# Minibinder replacements against dihydrofolate reductase

The target was dihydrofolate reductase from Geothermobacter.

Target sequence: MAKSMSANKKSVVGQSAKPAANNRNLTLTLVAAMTDNGVIGRRGEMPWWLPAELQLFRQLTMGGILIMGRKTFTSLPAPLPGRINLVVSRHLQTAPGRTVCSSLQTALQLAATLPRPVFIVGGAQLYRQALPRCEKMVLSWVEGQPQGDTFFPAIEWSEWEIEREERYSGFRRCFYCRI

Starting binder sequence: MLNYLVQYYLYLLNPYFKGKVDIDEGFKEIFEKNDKLTKEEIEFFKENKDKLKKFYKKYLKKL

In silico complex, binder last:
């Protein structure tokens, strides 16, 4: 598949294509890295190492709110510094450095009360739940076709417009907004 | 899948720990060298030194 899925911008007189029920101050941005065929992992690991992409992740998210799943959070040695860590889990308890919400909906309600940008940062199940609620995506398209067993959810590209593409060694970074 | 944020932590630590025989030298460099880290990040590393050390050693062979 060519990497031109995002090139099909339509200039259409469309009304209210934005999701309803968004809190007035909440723009939800999904951040992910994947191959052209949607691989985001193999056996719990990413089959690439791209430090420039991770530097851009830091630049994008510093000072913001990160919403993540329990497995993603518990794999970390500690919360990510410089950002508010919201963890979706029915079983973890809130503690210093993390705020636990029982559902994505609760996490979004809490995030809407804070004047910070809000990012969905995985894993796969949280991406699937959150994608219909996102107004923006920042996707890094990693070169190569490694085998994988974990995939990003299907994207209905007719709902998305590319705003910007940046090219780097080993990947390209694309910014999308929902039509 | 966690590995995006795990890789982020490794990216954050690698400039100070990669190739060092004693990881404690990497922490000394972080606390004394003021290049790309914010004050909040430096204080975080001071507060979580042992956890970050254990984490980095666990994943060292995967890089």
């Amino acid at each position: 598949m060519a990497k031109s899925m995002s090139a099909n911008k339509k200039s259409v007189v469309g009304q209210s294509a934005k999701p309803a029920a968004n809190n007035r101050n909440l723009t939800l941005t999904l951040v992910a890295a994947m191959t052209d065929n949607g691989v985001i992992g193999r056996r719990g690991e990413m089959p690439w190492w791209l430090p420039a992409e991770l530097q851009l992740f830091r630049q994008l998210t510093m000072g913001g709110i990160l919403i993540m799943g329990r497995k993603t959070f518990t794999s970390l040695p500690a919360p990510l510094p410089g950002r508010i860590n919201l963890v979706v889990s029915r079983h973890l308890q809130t503690a210093p450095g993390r705020t636990v919400c029982s559902s994505l909906q609760t996490a979004l309600q809490l995030a809407a009360t804070l004047p910070r940008p809000v990012f969905i940062v995985g894993g796969a199940q949280l991406y699937r739940q959150a994608l219909p609620r996102c107004e923006k995506m920042v996707l890094s398209w990693v070169e190569g076709q490694p085998q994988g067993d974990t995939f990003f959810p299907a994207i209905e590209w007719s709902e998305w417009e590319i705003e910007r593409e940046e090219r780097y060694s080993g990947f390209r970074r694309c910014f999308y907004c929902r039509i | 899948m966690l590995n995006y944020l795990v890789q982020y932590y490794l990216y954050l630590l690698n400039p100070y720990f990669k190739g060092k025989v004693d990881i404690d030298e990497g922490f000394k460099e972080i606390f004394e060298k003021n290049d790309k880290l914010t004050k909040e990040e430096i204080e975080f590393f001071k507060e979580n030194k042992d956890k970050l050390k254990k984490f980095y050693k666990k994943y060292l062979k995967k890089l």

All structures and binding outcomes here were predicted by computer, not measured.

## Design 1: L37Q and E40H

Binder loop residue L37 grazed target R58, while E40, in helix 3, hydrogen-bonded to the backbone of target G82. Together, L37Q and E40H came out far behind the starting sequence in the prediction. The binder could not be placed reliably; losing the G82 bond was one possible cause.

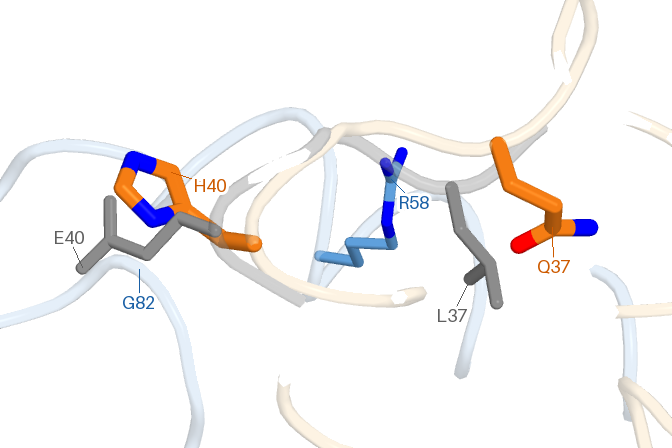
L37Q and E40H near target R58 and G82, with old side chains gray, new ones orange and target residues blue. Each close-up shows one of several predicted models, with close polar atoms joined by dashes; the discussion ignores those that don't recur across predictions.

## Design 2: L2I

In the binder's N-terminal loop, L2 only brushed target G44. L2I came out ahead in the prediction and became the parent sequence. I2 made backbone-to-backbone hydrogen bonds with target G44 and M46 and rested against E45. Its β-branched side chain may have favored an extended backbone suited to pairing with this target loop.

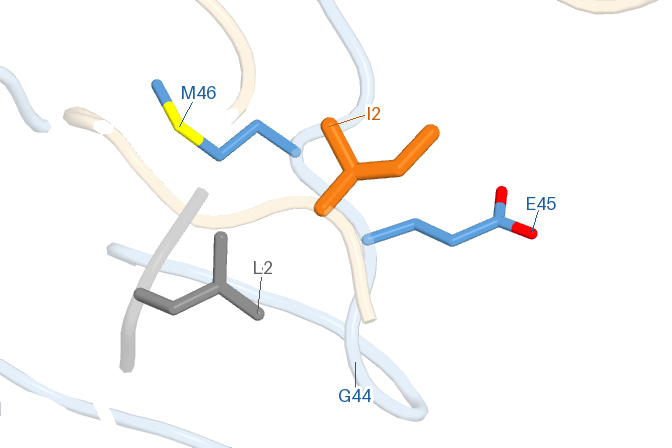
L2I beside target G44, E45 and M46.

## Design 3: E41R

Binder E41, in helix 3, formed a salt bridge with target R58 and touched P81. The prediction put E41R far behind the parent sequence. No dependable complex emerged, plausibly because charge reversal turned attraction to target R58 into repulsion.

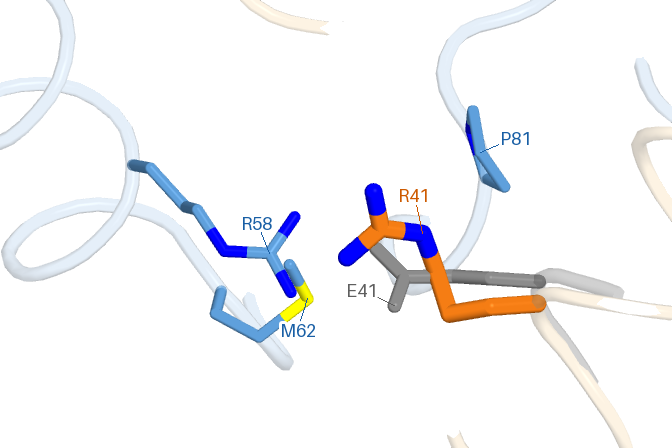
E41R with target R58, M62 and P81.

## Design 4: N3I and F44Y

Binder loop residue N3 hydrogen-bonded to target S75, and F44, in helix 3, covered target A78, P79 and P81. With N3I and F44Y, the design came out behind. I3 lay against target G41, R42 and P47 instead, and Y44 kept only the prolines. Binder L5, Y8 and Y9 also lost contacts, suggesting that helix 1 sat less snugly.

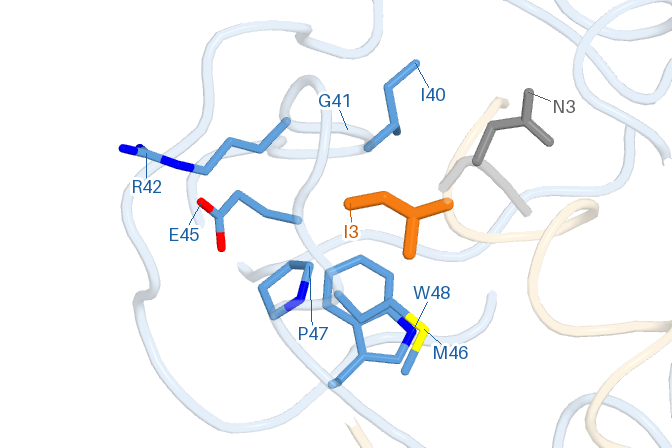
N3I among target G41, R42, P47 and their neighbors.

## Design 5: V6M and K51L

In helix 1, binder V6 leaned on target S75; in helix 3, K51 skimmed target P77. V6M with K51L fell far behind in the prediction. The binder's placement was uncertain, though a longer side chain might have crowded target S75.

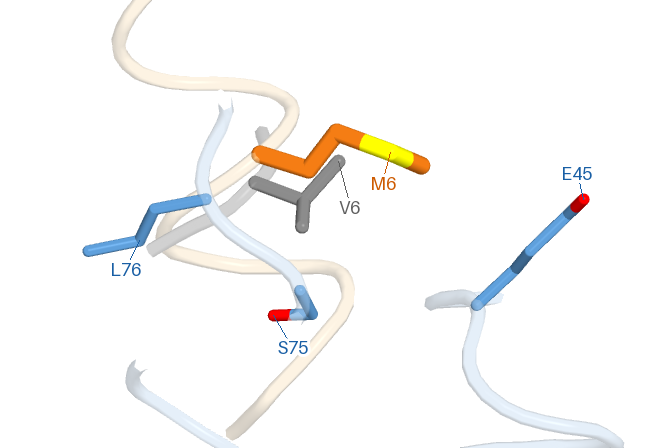
V6M near target E45, S75 and L76.

## Design 6: I2F and E41I

Binder I2 paired with the backbone of target G44 and M46, and binder E41 bridged to target R58. The replacements I2F and E41I left the design far behind the parent sequence, without a credible binding arrangement. As with E41R, losing the acid was a likely contributor, although I2F could also have mattered.

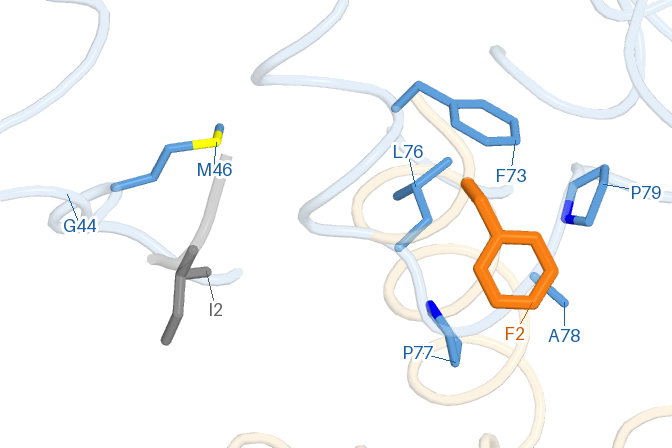
I2F with target residues including G44, M46 and L76.

## Design 7: Y9M and L10W

Binder Y9, in helix 1, lay along target L76 through L80 and hydrogen-bonded to the backbone of A78 and P79. Its neighbor L10 touched target W49. Y9M plus L10W came out far behind, and the geometry was unresolved. Methionine lacks tyrosine's ring and hydroxyl, a plausible cost that could not be separated from tryptophan's added bulk.

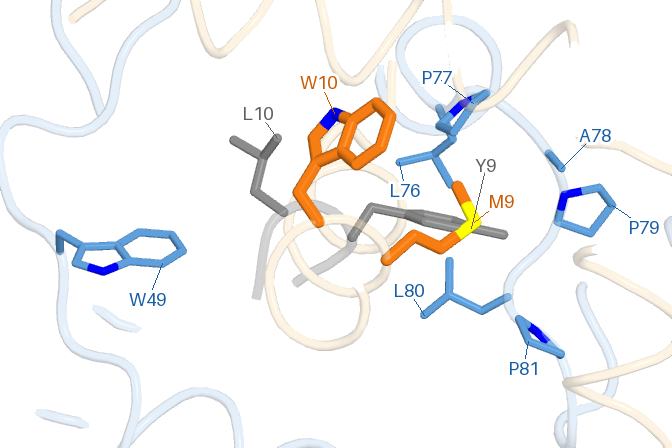
Y9M and L10W with target W49 and L76 through P81.

## Design 8: Y8K and Y9K

Binder Y8 nestled among target F57, R58, L80 and R83, hydrogen-bonding to the last, while Y9 lined the target's L76–L80 loop. Y8K and Y9K put the design far behind in the prediction, with no convincing complex. The lysines probably sacrificed aromatic packing while bringing positive charge toward the target's arginines.

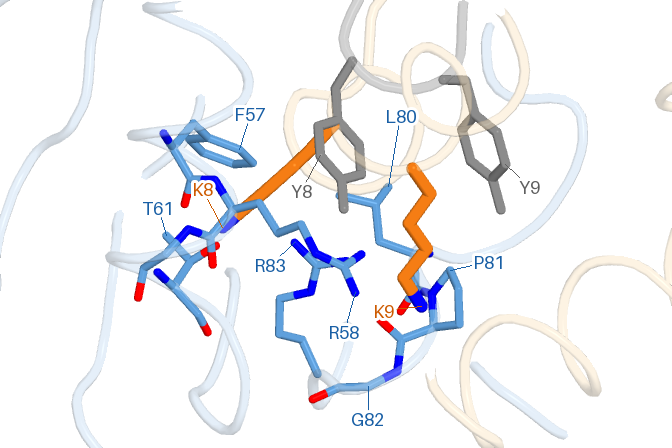
Y8K and Y9K near target F57, R58, L80 and R83.

## Design 9: L5H and K51L

Binder L5, in helix 1, filled a pocket of target F57, M68, T72, L76, L80 and V121; binder K51 scarcely reached target P77. The design carrying L5H and K51L finished far behind and could not be positioned with confidence. Polar histidine likely suited the largely hydrophobic pocket poorly, though K51L may have shared the blame.

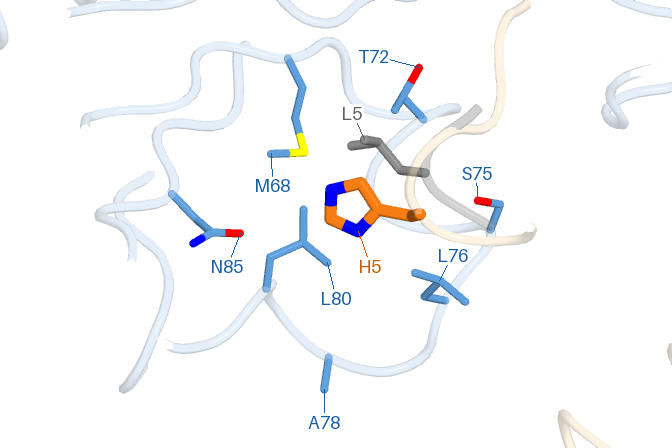
L5H among target M68, T72, L76 and L80.

## Design 10: K49E and K62N

In binder helix 3, K49 had no lasting target contact, and K62 formed a salt bridge with target E45. K49E and K62N came out ahead in the prediction, and both entered the parent sequence. E49 stayed off the interface, while N62 met target M46. Binder M1 gained target G41, R42 and T150, and binder Q7 lost its bond to the target W48 backbone and its contact with W49. The N-terminus may have settled better, but neither replacement could be credited alone.

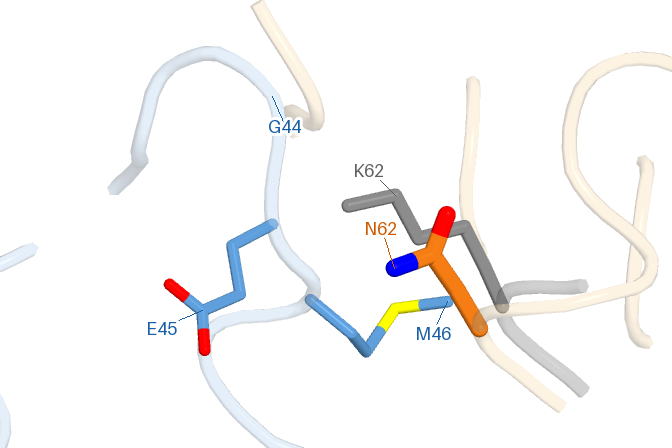
K62N beside target G44, E45 and M46.

## Design 11: M1Q and Y11V

Binder M1 rested on target G41, R42, R43 and T150, and Y11, in helix 1, covered target P51, L54 and Q55. In the prediction, M1Q with Y11V trailed far behind. No trustworthy placement emerged; valine may have been too short to cover that target helix, or glutamine too polar to substitute for methionine.

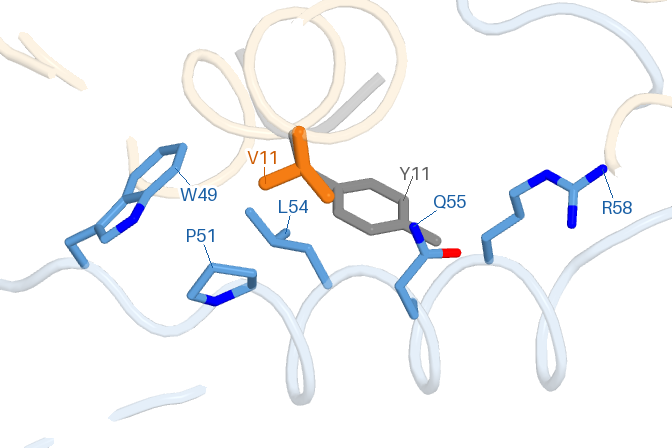
Y11V near target P51, L54 and Q55.

## Design 12: Y9M and L12D

Within helix 1, binder Y9 held the target's L76–L80 loop, and L12 lightly touched target R58. Y9M and L12D came out far behind, leaving the complex ill-defined. Removing Y9 was again a likely cause, and any attraction between aspartate and target R58 evidently did not compensate.

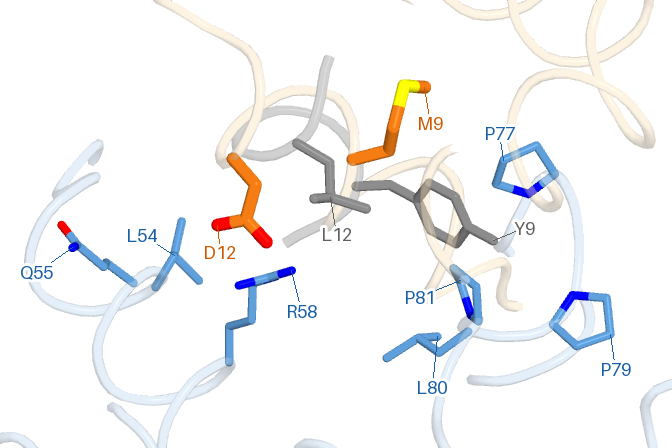
Y9M and L12D with target R58, P77, P79 and L80.

## Design 13: N14G and N62K

Binder N14, in helix 1, grazed target W49, and N62 sat against target M46. Combining N14G with the reversion N62K sent the design far behind the parent sequence. Neither new residue kept a steady target contact. Binder M1 lost target G41, R42 and T150, while Q7 recovered its earlier contacts. Flexible glycine may have destabilized helix 1.

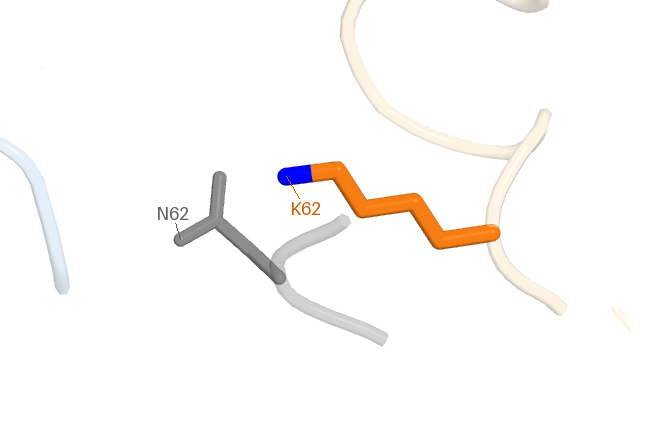
N62K, with no target residue near enough to draw.

## Design 14: N14I

N14I alone replaced the binder asparagine at the edge of target W49. It came out far behind in the prediction, with no reliable placement. The slight original contact did not explain this; asparagine may instead have supported the binder's local fold.

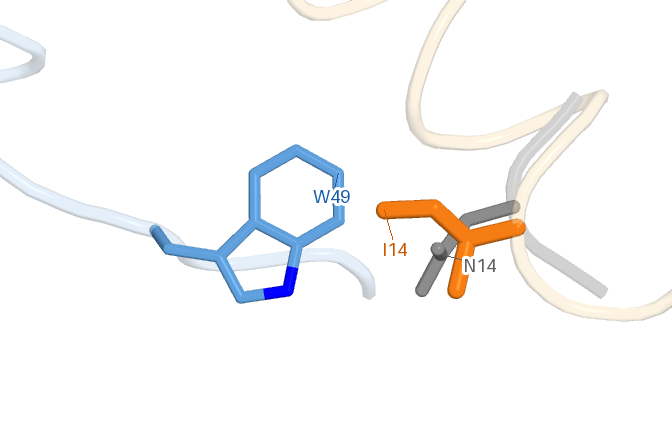
N14I beside target W49.

## Design 15: N48H

Binder N48, in helix 3, made only glancing contact with target A78. N48H moved ahead in the prediction and was carried forward. H48 sat against target A78, and binder N14 now rested on target W49. The larger ring probably closed a gap at the interface edge.

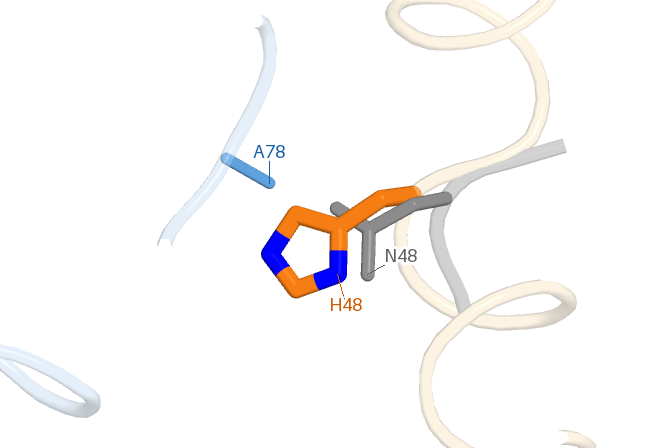
N48H beside target A78.

## Design 16: K36F and F44S

Binder loop residue K36 brushed target R58, and F44 covered target A78, P79 and P81. K36F with F44S came out ahead and became the parent sequence. F36 lay against target R58 and hydrogen-bonded to it through the binder backbone, while S44 kept only target P81. Binder E40 gained a bond to the target G82 backbone, and E41 added a salt bridge with target R83. Removing a positive charge near the arginines may have helped, as may making room for helix 3 to shift.

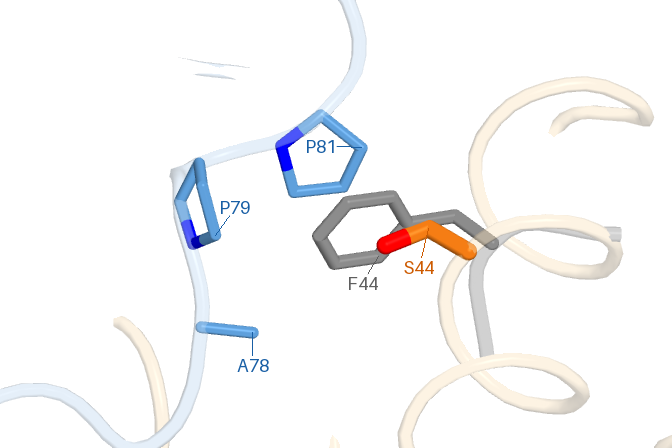
F44S near target A78, P79 and P81.

## Design 17: N62K

Binder N62 now hydrogen-bonded to the target G44 backbone and touched M46. On its own, N62K came out about level with the parent sequence and was not kept. K62 retained the bond and leaned on target G44 instead. This tolerance pointed to N14G as the likelier problem in design 13, although the parent sequence had since changed.

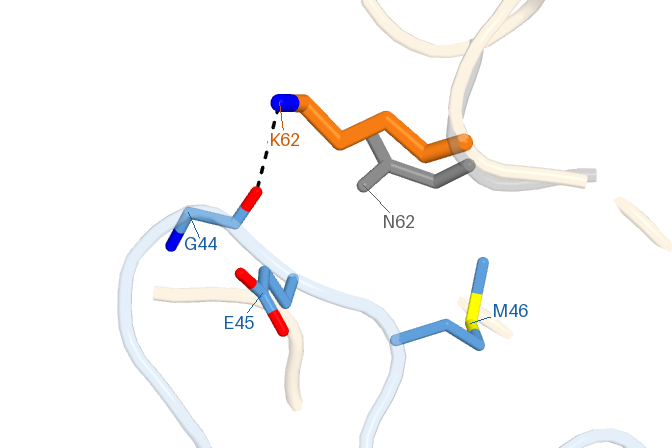
N62K with target G44, E45 and M46.

## Design 18: K51I

Binder K51 lay at the fringe of target P77. The prediction placed K51I behind the parent sequence. I51 remained just as marginal, while binder F36 lost its packing against target R58 and binder N62 its bond to target G44. The local contact offered no explanation, but the result suggested that K51L might have contributed in designs 5 and 9.

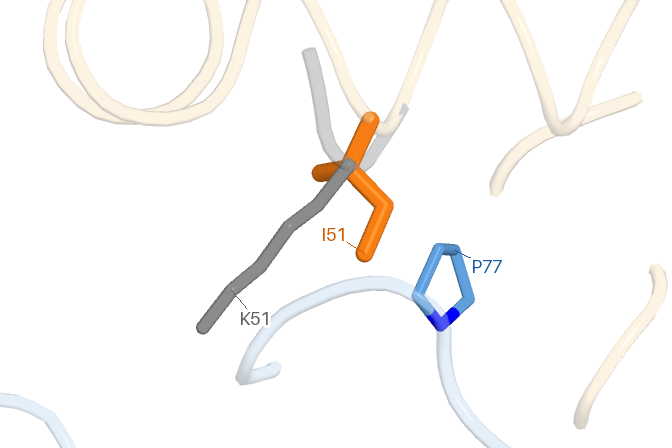
K51I beside target P77.

## The final sequence and what the predictions favored

Design 16 was the best overall and came out far ahead of the start in the prediction. It carried L2I, K36F, F44S, N48H, K49E and K62N.

Final binder sequence: MINYLVQYYLYLLNPYFKGKVDIDEGFKEIFEKNDFLTKEEIESFKEHEDKLKKFYKKYLKNL

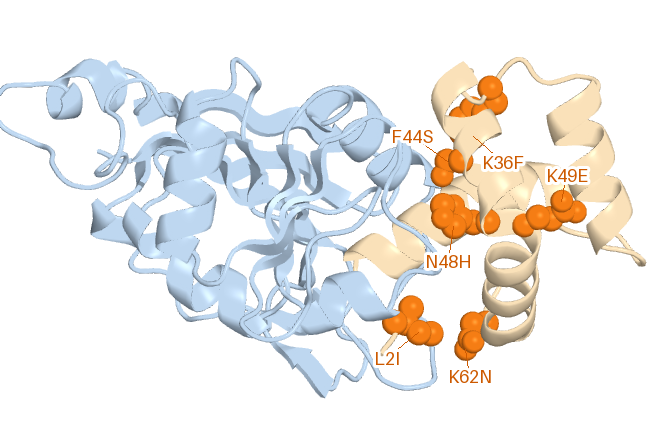
The final complex, with the target pale blue, the binder pale orange and side chains changed from the start as orange spheres.

Binder helix 1 carried the core of the modelled interface. Y4, never replaced, reached target V31 through A33 and hydrogen-bonded to E53. The predictions favored keeping hydrophobic L5 in its pocket, Y8 by target F57 and R83, Y9 along the target's L76–L80 loop and Y11 by target P51 and L54, although these positions were changed only in paired replacements.

Around that core, they favored β-branched isoleucine at binder position 2 for backbone pairing, an acid at 41 facing target R58 and R83, and histidine at 48 against target A78. Binder F36 with S44, and E49 with N62, were favored as pairs, with position 62 also tolerating lysine.

The predictions argued against reversing the charge at binder position 41, putting a polar residue at 5 or removing the interface tyrosines. They also disfavored isoleucine at 14 and 51, and probably glycine at 14, even though the original residues there made little contact with the target.